The starting design is an antibody Fv that sits against a helix and neighbouring loops of its target, an RNA methyltransferase, mainly through the heavy chain. All structures and binding effects here are computed; none of these binders was made or tested.

Target: MTNELAERIRSILEGDPNVGEIRMFGGVCLTLNGNMLVGSMNRGDLLVRVGAEREAEALARPGASRMDFSGRRMTGFVVVANDAVAEDHALAGWIATATAFVGPLPEKLKADKAAKPKKTKAARRSASL

Starting design: VH: QVQLQESGPGLVKPSETLSLTCTVSGFFGLTTGYHWVRQAPGKGLEWLGVIYIYVSATYNTPFTSRLTISVDTSKNQFSLKLSSVTAADTAVYYCARRHGNILLHWGQGTLVTVSS VL: EIVLTQSPDFQSVTPKEKVTITCRASQSVSSYLHWYQQKPDQSPKLLIKHASTLESGIPSRFSGSGSGTDFTLTINSLEAEDAATYYCQQSQSKYLTFGQGTKLEIK

Predicted structure:
Amino acid sequence: MTNELAERIRSILEGDPNVGEIRMFGGVCLTLNGNMLVGSMNRGDLLVRVGAEREAEALARPGASRMDFSGRRMTGFVVVANDAVAEDHALAGWIATATAFVGPLPEKLKADKAAKPKKTKAARRSASL
Amino acid sequence: QVQLQESGPGLVKPSETLSLTCTVSGFFGLTTGYHWVRQAPGKGLEWLGVIYIYVSATYNTPFTSRLTISVDTSKNQFSLKLSSVTAADTAVYYCARRHGNILLHWGQGTLVTVSS
Amino acid sequence: EIVLTQSPDFQSVTPKEKVTITCRASQSVSSYLHWYQQKPDQSPKLLIKHASTLESGIPSRFSGSGSGTDFTLTINSLEAEDAATYYCQQSQSKYLTFGQGTKLEIK
């Protein structure tokens, strides 16, 4: 079955050559310049990379909660409940929040980009980013 | 293949607000930053700041009290306002669009002179 | 703030000679250092990205090297059209900075 949230994210990001995909955190994650941006978790919730500086502000938004993965708190990430991003404008707003942090990050080099063709075998990458 | 073009007044009086708009053709979306850079006559390039669509801008530290960068997605434009200008703000102002980590696409630049 | 210091500020050179321009960063920028060429009355043009990757359409006489804090732009066999000002720029920080520029003149 197709991941509906991942399809919505792809649609919003359509046409950007710097956007890629990987499997991470038990789901499908989209990358910007090789860096994790947002993801669709297996329960249908949105994973958003906001960075440590903006984490507290992001957690105050509707439906946001802390990201824990494999028993560890993932600083700089928030999980947004699926119903909180049911509208495309809310989803786009969260993607924009992620882009503001991730876009300026150093672009991952060719070796990191080359890992994308292996995402099916590397889908269970470490939770630490 | 110009994808960015600056527009606005070329002459601004001291203490007033410098206001420029950059019109973007081609890709205009969430996933890249829209930058302003300036160059005083005979001087080097100075980065002013960046904006991502739907997110507040990031400013170079000396400009945080005077600089506002904004976006109008309905017109594919982003804008610069610099308040309380002096002769030191006389420069060519460039808009630029990020590609990866690179300022790959630049406007042609517009000279803004601050003079009485 | 990451300060980039270029050397020299100015160089007058003879055609066909090899030219070396350096850029030193105040702290490591890894390989996120890029080189631009700016001719009079023109906007900057990307030459080299990520320290050493030549941008498409740029002549092979241009090359870049370095990582961390010390970077070099080399023009092998200078041509008259290479008279310009050259800038390094770092993207390691979300606060972008440029070197002060190196002006090349042709004798």
């Amino acid at each position: 079955m197709t991941n509906e949230l991942a399809e919505r994210i792809r649609s919003i990001l359509e046409g950007d050559p710097n956007v890629g995909e990987i499997r991470m955190f038990g789901g499908v994650c989209l990358t910007l310049n090789g860096n994790m941006l947002v993801g669709s978790m297996n329960r249908g919730d949105l994973l958003v990379r906001v960075g440590a500086e903006r984490e507290a502000e992001a957690l105050a938004r509707p439906g946001a909660s802390r990201m824990d993965f494999s028993g560890r708190r993932m600083t700089g990430f928030v999980v947004v409940a699926n119903d909180a991003v049911a509208e495309d404008h809310a989803l786009a707003g969260w993607i924009a929040t992620a882009t503001a942090f991730v876009g300026p990050l150093p672009e991952k080099l060719k070796a990191d980009k080359a890992a994308k063709p292996k995402k099916t075998k590397a889908a269970r990458r470490s939770a630490s980013l | 293949q110009v994808q960015l073009q600056e527009s606005g007044p070329g002459l601004v009086k001291p203490s007033e607000t410098l206001s420029l708009t950059c019109t973007v053709s081609g890709f205009f979306g969430l996933t890249t930053g829209y930058h302003w850079v300036r160059q005083a006559p005979g001087k080097g390039l100075e980065w002013l700041g960046v904006i991502y669509i739907y997110v507040s801008a990031t400013y170079n530290t000396p400009f945080t009290s005077r600089l506002t960068i904004s976006v109008d997605t309905s017109k594919n434009q982003f804008s610069l306002k610099l308040s309380s200008v002096t002769a030191a703000d006389t420069a060519v102002y460039y808009c630029a669009r990020r590609h990866g980590n690179i300022l790959l696409h630049w406007g042609q630049g517009t000279l803004v002179t601050v003079s009485s | 703030e990451i300060v980039l210091t270029q050397s020299p500020d100015f160089q007058s050179v003879t055609p066909k000679e090899k030219v070396t321009i350096t850029c030193r960063a105040s702290q490591s920028v890894s390989s996120y250092l890029h080189w631009y060429q700016q001719k009079p009355d023109q906007s900057p043009k990307l030459l080299i990205k990520h320290a050493s990757t030549l941008e498409s359409g740029i002549p092979s006489r241009f090359s870049g090297s370095g990582s961390g804090t010390d970077f070099t732009l080399t023009i092998n066999s200078l041509e008259a059209e290479d008279a310009a000002t050259y800038y390094c720029q770092q993207s390691q920080s979300k606060y972008l900075t440029f070197g002060q520029g190196t002006k090349l003149e042709i004798k």

Binder residues carry H: (heavy) or L: (light), target residues have no prefix, and numbering is sequential along each chain.

CDR-H1 meets Asp16, Leu32 and Ile95, while CDR-H2 lies along the helix bearing Ala96, Thr99 and Ala100. CDR-H3 and the light chain hold the loop from Pro104 to Glu107, and L:Lys94 forms a salt bridge with Glu53.

The first mutant combines H:L30P in CDR-H1, where leucine rests on Ile95, with H:T58I in CDR-H2, where threonine has no lasting contact. It is predicted to strengthen binding greatly and becomes the parent. H:Pro30 grazes Ile12, Leu13 and Thr99, and H:Ile58 settles against Pro104. H:Tyr52 gains a hydrogen bond to the Gly103 backbone, while H:Arg98 loses its bond to Pro104. A stiffer loop and added nonpolar contact could both help, but their shares cannot be separated.

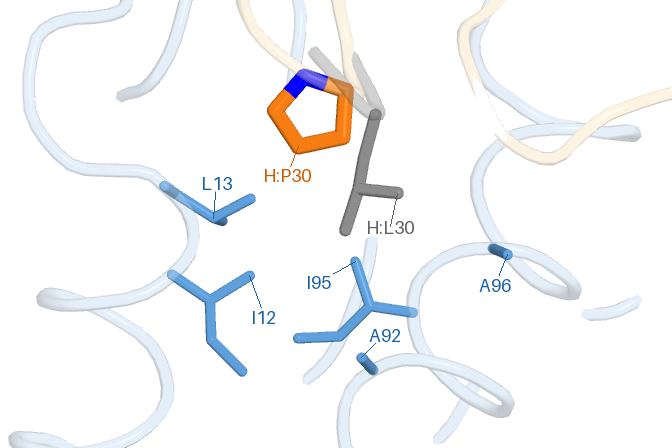
H:L30P near Ile12, Leu13, Ile95 and Ala96, with the old side chain gray, the new one orange and target residues blue. The close-ups each come from a single predicted structure, whose polar contacts are dashed; only those that persist from model to model count as bonds in the text.

H:P30L restores the leucine, while L:K94S replaces a CDR-L3 lysine that now only brushes Pro104. The proline's contacts with Ile12, Leu13 and Thr99 are similarly light. Together they are predicted to weaken binding severely. The model cannot place this mutant reliably, so contacts offer no explanation.

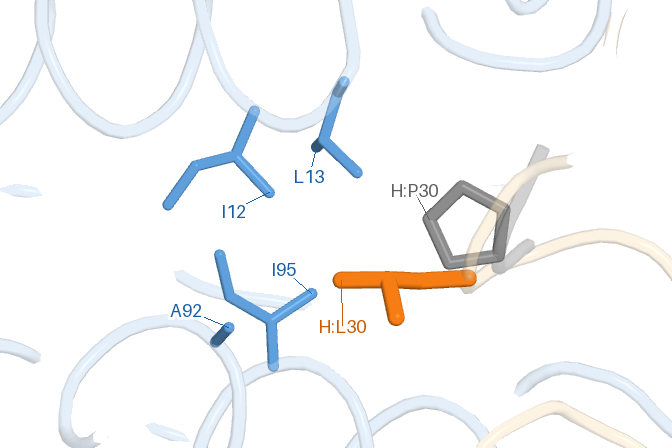
H:P30L beside Ile12, Leu13, Ala92 and Ile95.

H:I53G removes a CDR-H2 side chain with no steady partner on the target. The change is predicted to strengthen binding and is carried forward. H:Gly53 just reaches Ala96 and Thr99, H:Val55 leaves those residues, and H:Ser56 comes to rest on Ala100. Less bulk or more backbone freedom probably lets the loop fit the helix better.

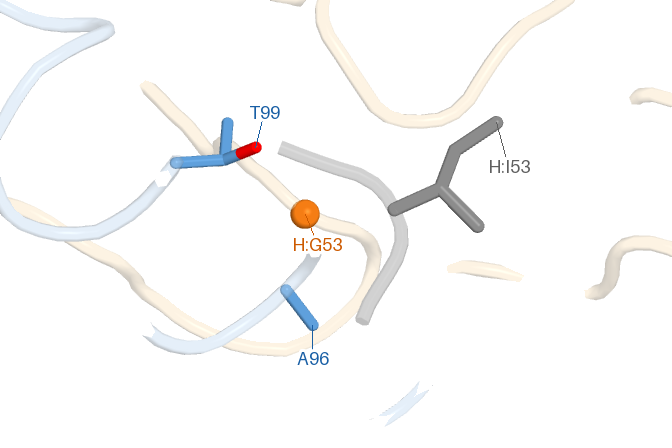
H:I53G near Ala96 and Thr99, with the old binder laid onto the new pose.

H:S56R puts a long, positive side chain in place of that serine on Ala100. This is predicted to weaken binding sharply, and the parent stays. The arginine still meets Ala100 but lies close to Arg54, which suggests repulsion between like charges.

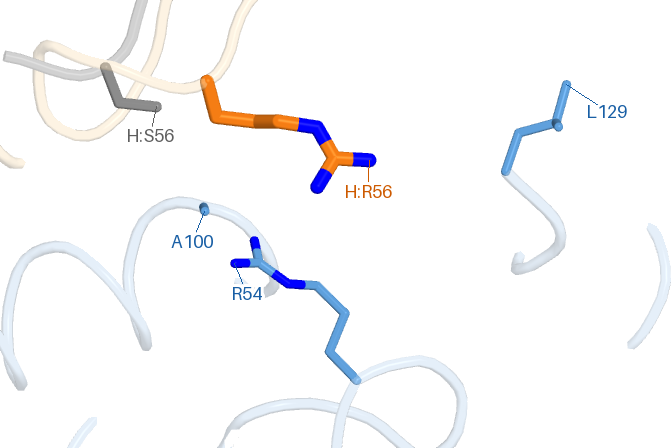
H:S56R with Arg54, Ala100 and Leu129.

The next mutant pairs H:S56R, again replacing the serine on Ala100, with H:V55I at a valine lacking steady contact. The pair is predicted to weaken binding by a wide margin. H:Ile55 finds no partner either. H:Arg56 adds a hydrogen bond to the Ala100 backbone, apparently too little to offset its proximity to Arg54.

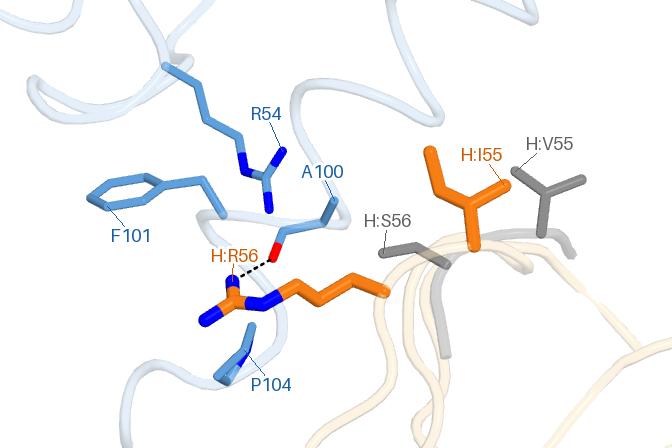
H:S56R and H:V55I near Arg54, Ala100, Phe101 and Pro104.

In CDR-H1, H:G33E introduces an acid at a glycine that makes no consistent target contact. It is predicted to weaken binding. The glutamate only skims Gly103. Although H:Pro30 packs more closely, CDR-H3 loses hydrogen bonds to the backbone of Leu105 and Glu107, so making room for the side chain may disturb the hold on that loop.

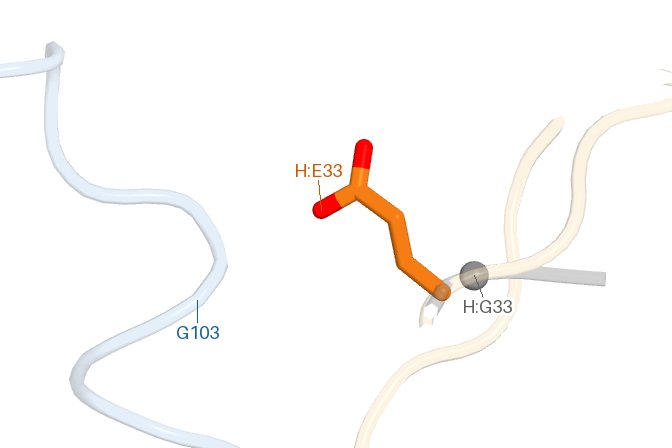
H:G33E beside Gly103.

H:S56R is then combined with L:K94A, changing the serine on Ala100 and the lysine at the edge of Pro104. This mutant is predicted to weaken binding, though less than H:S56R alone. H:Arg56 again sits near Arg54, the likely liability, and L:Ala94 keeps a faint contact with Pro104. The contacts do not explain the milder loss.

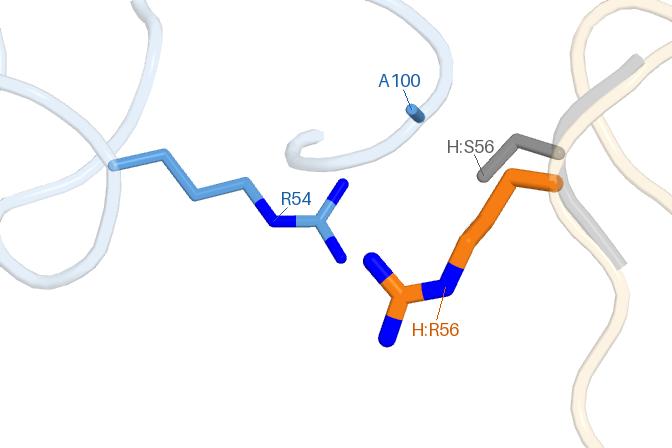
H:S56R next to Arg54 and Ala100.

Two arginines enter with H:P30R and H:Y52R. The proline lightly meets Ile12, Leu13 and Thr99, while the CDR-H2 tyrosine lies across Thr99, Gly103 and Pro104. The combination is predicted to weaken binding drastically, and no dependable pose emerges. Charged side chains may suit these largely nonpolar surfaces poorly, but neither mutation can be singled out.

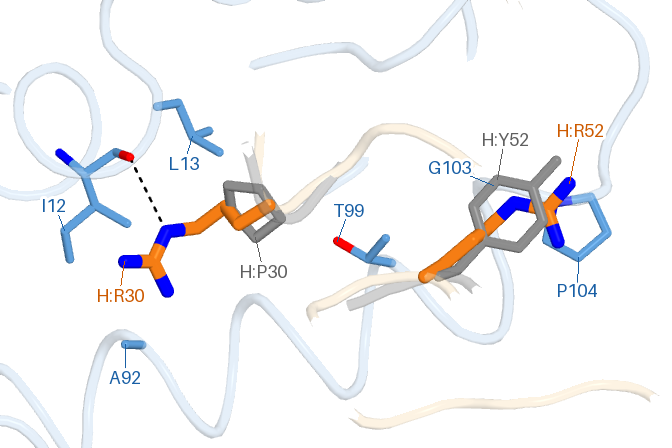
H:P30R and H:Y52R with Ile12, Leu13, Thr99, Gly103 and Pro104.

H:G100N alters a CDR-H3 glycine whose backbone hydrogen-bonds to Asn18, and L:Q92R a CDR-L3 glutamine that grazes Pro106. These mutations are predicted to weaken binding and are dropped. H:Asn100 leans on Glu107, while L:Arg92 stays marginal at Pro106. L:His50 gains a hydrogen bond to Glu107 as H:Asn101 loses one to its backbone, a trade that leaves the cause unclear.

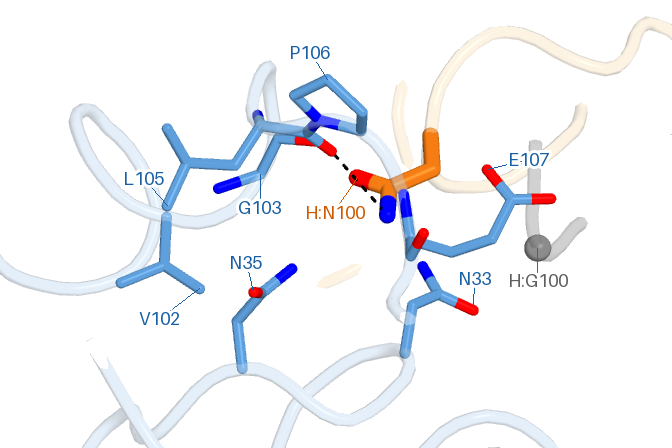
H:G100N near Asn33, Leu105, Pro106 and Glu107, with the old binder laid onto the new pose.

L:Y95P replaces a CDR-L3 tyrosine that has no stable contact with the target. It is predicted to weaken binding heavily. The proline makes no steady contact either, and L:Lys94 even gains a hydrogen bond to the Pro104 backbone. The cost may lie within the antibody, in loop shape or chain pairing.

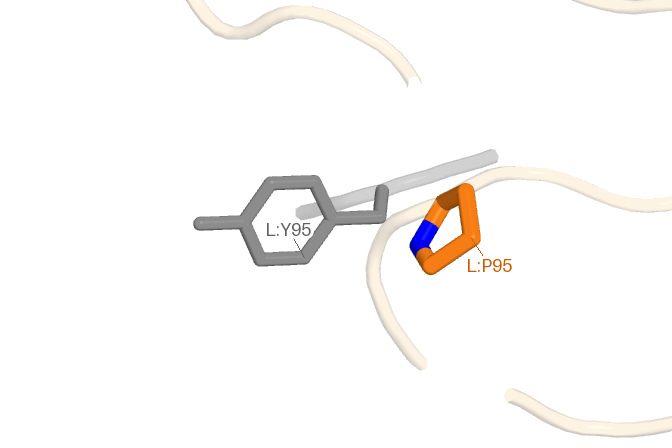
L:Y95P, with no target residue close enough to draw.

H:S56F places an aromatic ring where serine meets Ala100, and H:N101G removes a CDR-H3 asparagine that lies against Glu107 and bonds to its backbone. Predicted to strengthen binding, this mutant becomes the parent. H:Phe56 spreads over Ala96, Thr97 and Ala100, whose small side chains plausibly leave room for a flat, uncharged ring. H:Gly101 scarcely reaches Asn33 and Glu107, but Glu107 gains a salt bridge with H:Arg98, a hydrogen bond with L:His50 and packing from L:Tyr32. Either site could supply the benefit.

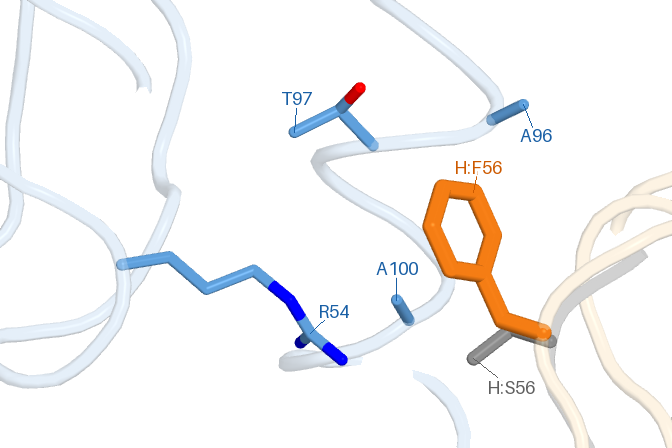
H:S56F with Arg54, Ala96, Thr97 and Ala100.

H:P30L and H:G101N restore two starting residues, replacing proline's light contacts with Ile12, Leu13 and Thr99 and glycine's with Asn33 and Glu107. Binding is predicted to stay about the same, so the parent is kept. H:Leu30 returns to Ile95 and H:Asn101 to Glu107, while the H:Arg98 salt bridge disappears. The two ways of holding Glu107 may be comparable, or the mutations may offset each other.

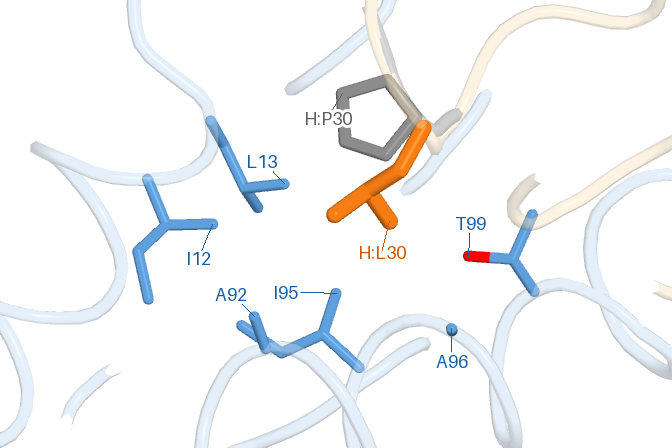
H:P30L among Ile12, Leu13, Ile95, Ala96 and Thr99.

H:F27R and H:T31Y both change CDR-H1, where phenylalanine covers Gly15 and Asp16, and threonine hydrogen-bonds to Asp16 while touching Leu32 and Thr99. The double mutation is predicted to weaken binding. H:Arg27 bonds to the Gly15 backbone and reaches Pro17. H:Tyr31 extends to Leu13 and Ile95 but lacks the Asp16 hydrogen bond, and H:Tyr52 comes off Thr99. The wider contact may not repay the loss of threonine's compact polar fit.

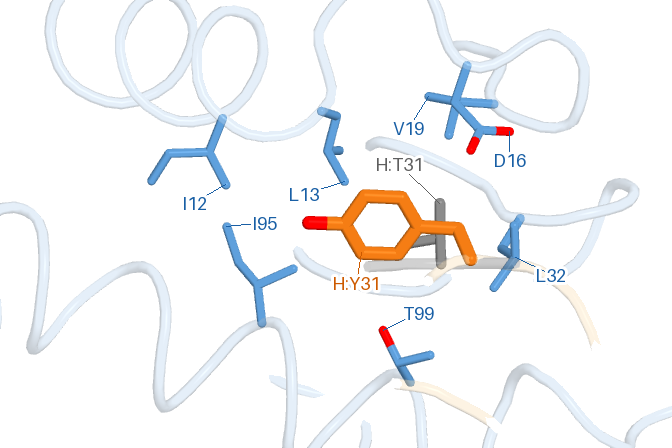
H:T31Y amid Leu13, Asp16, Leu32, Ile95 and Thr99.

H:F56R replaces the ring over Ala96, Thr97 and Ala100, and H:H99R replaces a CDR-H3 histidine hydrogen-bonded to Asn18. Jointly they are predicted to weaken binding greatly. H:Arg56 touches only Ala100, bonding to its backbone, while H:Arg99 exchanges Asn18 for contact with Pro17. Reduced coverage of the helix and the missing Asn18 bond are both plausible causes.

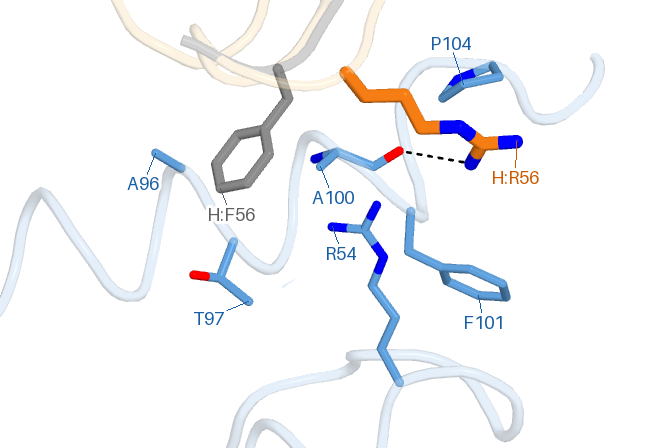
H:F56R near Arg54, Ala96, Thr97 and Ala100.

H:G53I and H:F56S revert the glycine skimming Ala96 and Thr99 and the phenylalanine spanning Ala96, Thr97 and Ala100. The reversions are predicted to weaken binding. Neither restored residue keeps steady contact, and H:Val55 takes over at Ala96 and Ala100, apparently a poorer way to cover the helix.

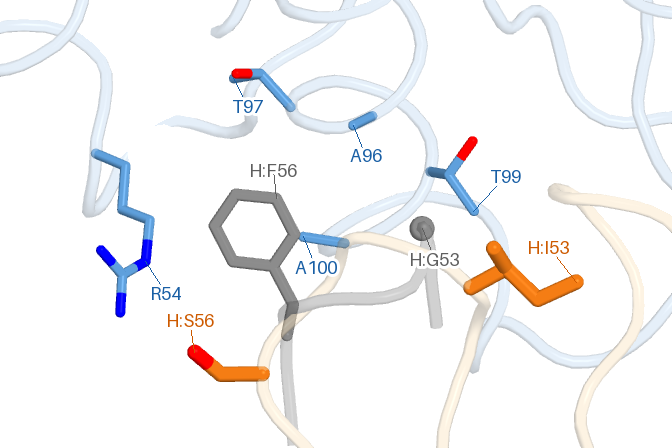
H:G53I and H:F56S with Arg54, Ala96, Thr97, Thr99 and Ala100.

The best design carries H:L30P, H:I53G, H:S56F, H:T58I and H:N101G, with the light chain unchanged. Its interface is modelled with confidence, and it is predicted to bind far more strongly than the start.

Final design: VH: QVQLQESGPGLVKPSETLSLTCTVSGFFGPTTGYHWVRQAPGKGLEWLGVIYGYVFAIYNTPFTSRLTISVDTSKNQFSLKLSSVTAADTAVYYCARRHGGILLHWGQGTLVTVSS VL: EIVLTQSPDFQSVTPKEKVTITCRASQSVSSYLHWYQQKPDQSPKLLIKHASTLESGIPSRFSGSGSGTDFTLTINSLEAEDAATYYCQQSQSKYLTFGQGTKLEIK

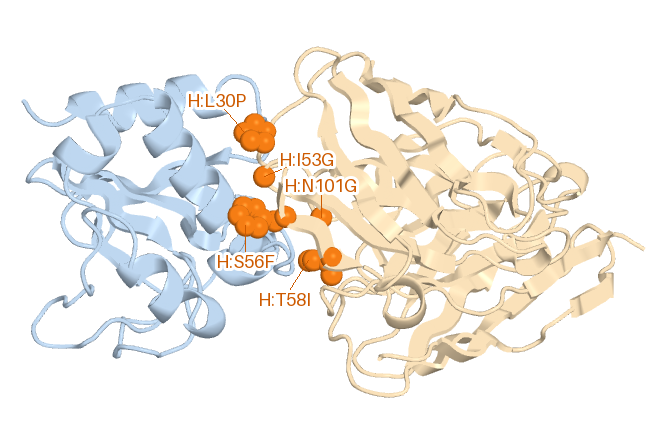
The final complex, with the target pale blue, the binder pale orange and side chains that differ from the start as orange spheres.

The predictions favor uncharged packing from the target's Ala96 through Pro104: aromatic rings at H:Tyr52 and H:Phe56, a nonpolar H:Ile58, and room left by H:Gly53. Of the retained mutations, only H:I53G shows its benefit in isolation. Around Asp16 and Asn18, they favor keeping the H:Phe27 ring and the hydrogen bonds from H:Thr31, H:His99 and the H:Gly100 backbone. Glu107 is held by the positive H:Arg98 and by L:Tyr32 and L:His50, which both pack and hydrogen-bond. H:Pro30 and H:Gly101 look less essential, since they can be reverted together with little predicted change. The clearest things to avoid are arginine in place of H:Phe56, near the target's Arg54, glutamate in place of H:Gly33, and proline in place of L:Tyr95.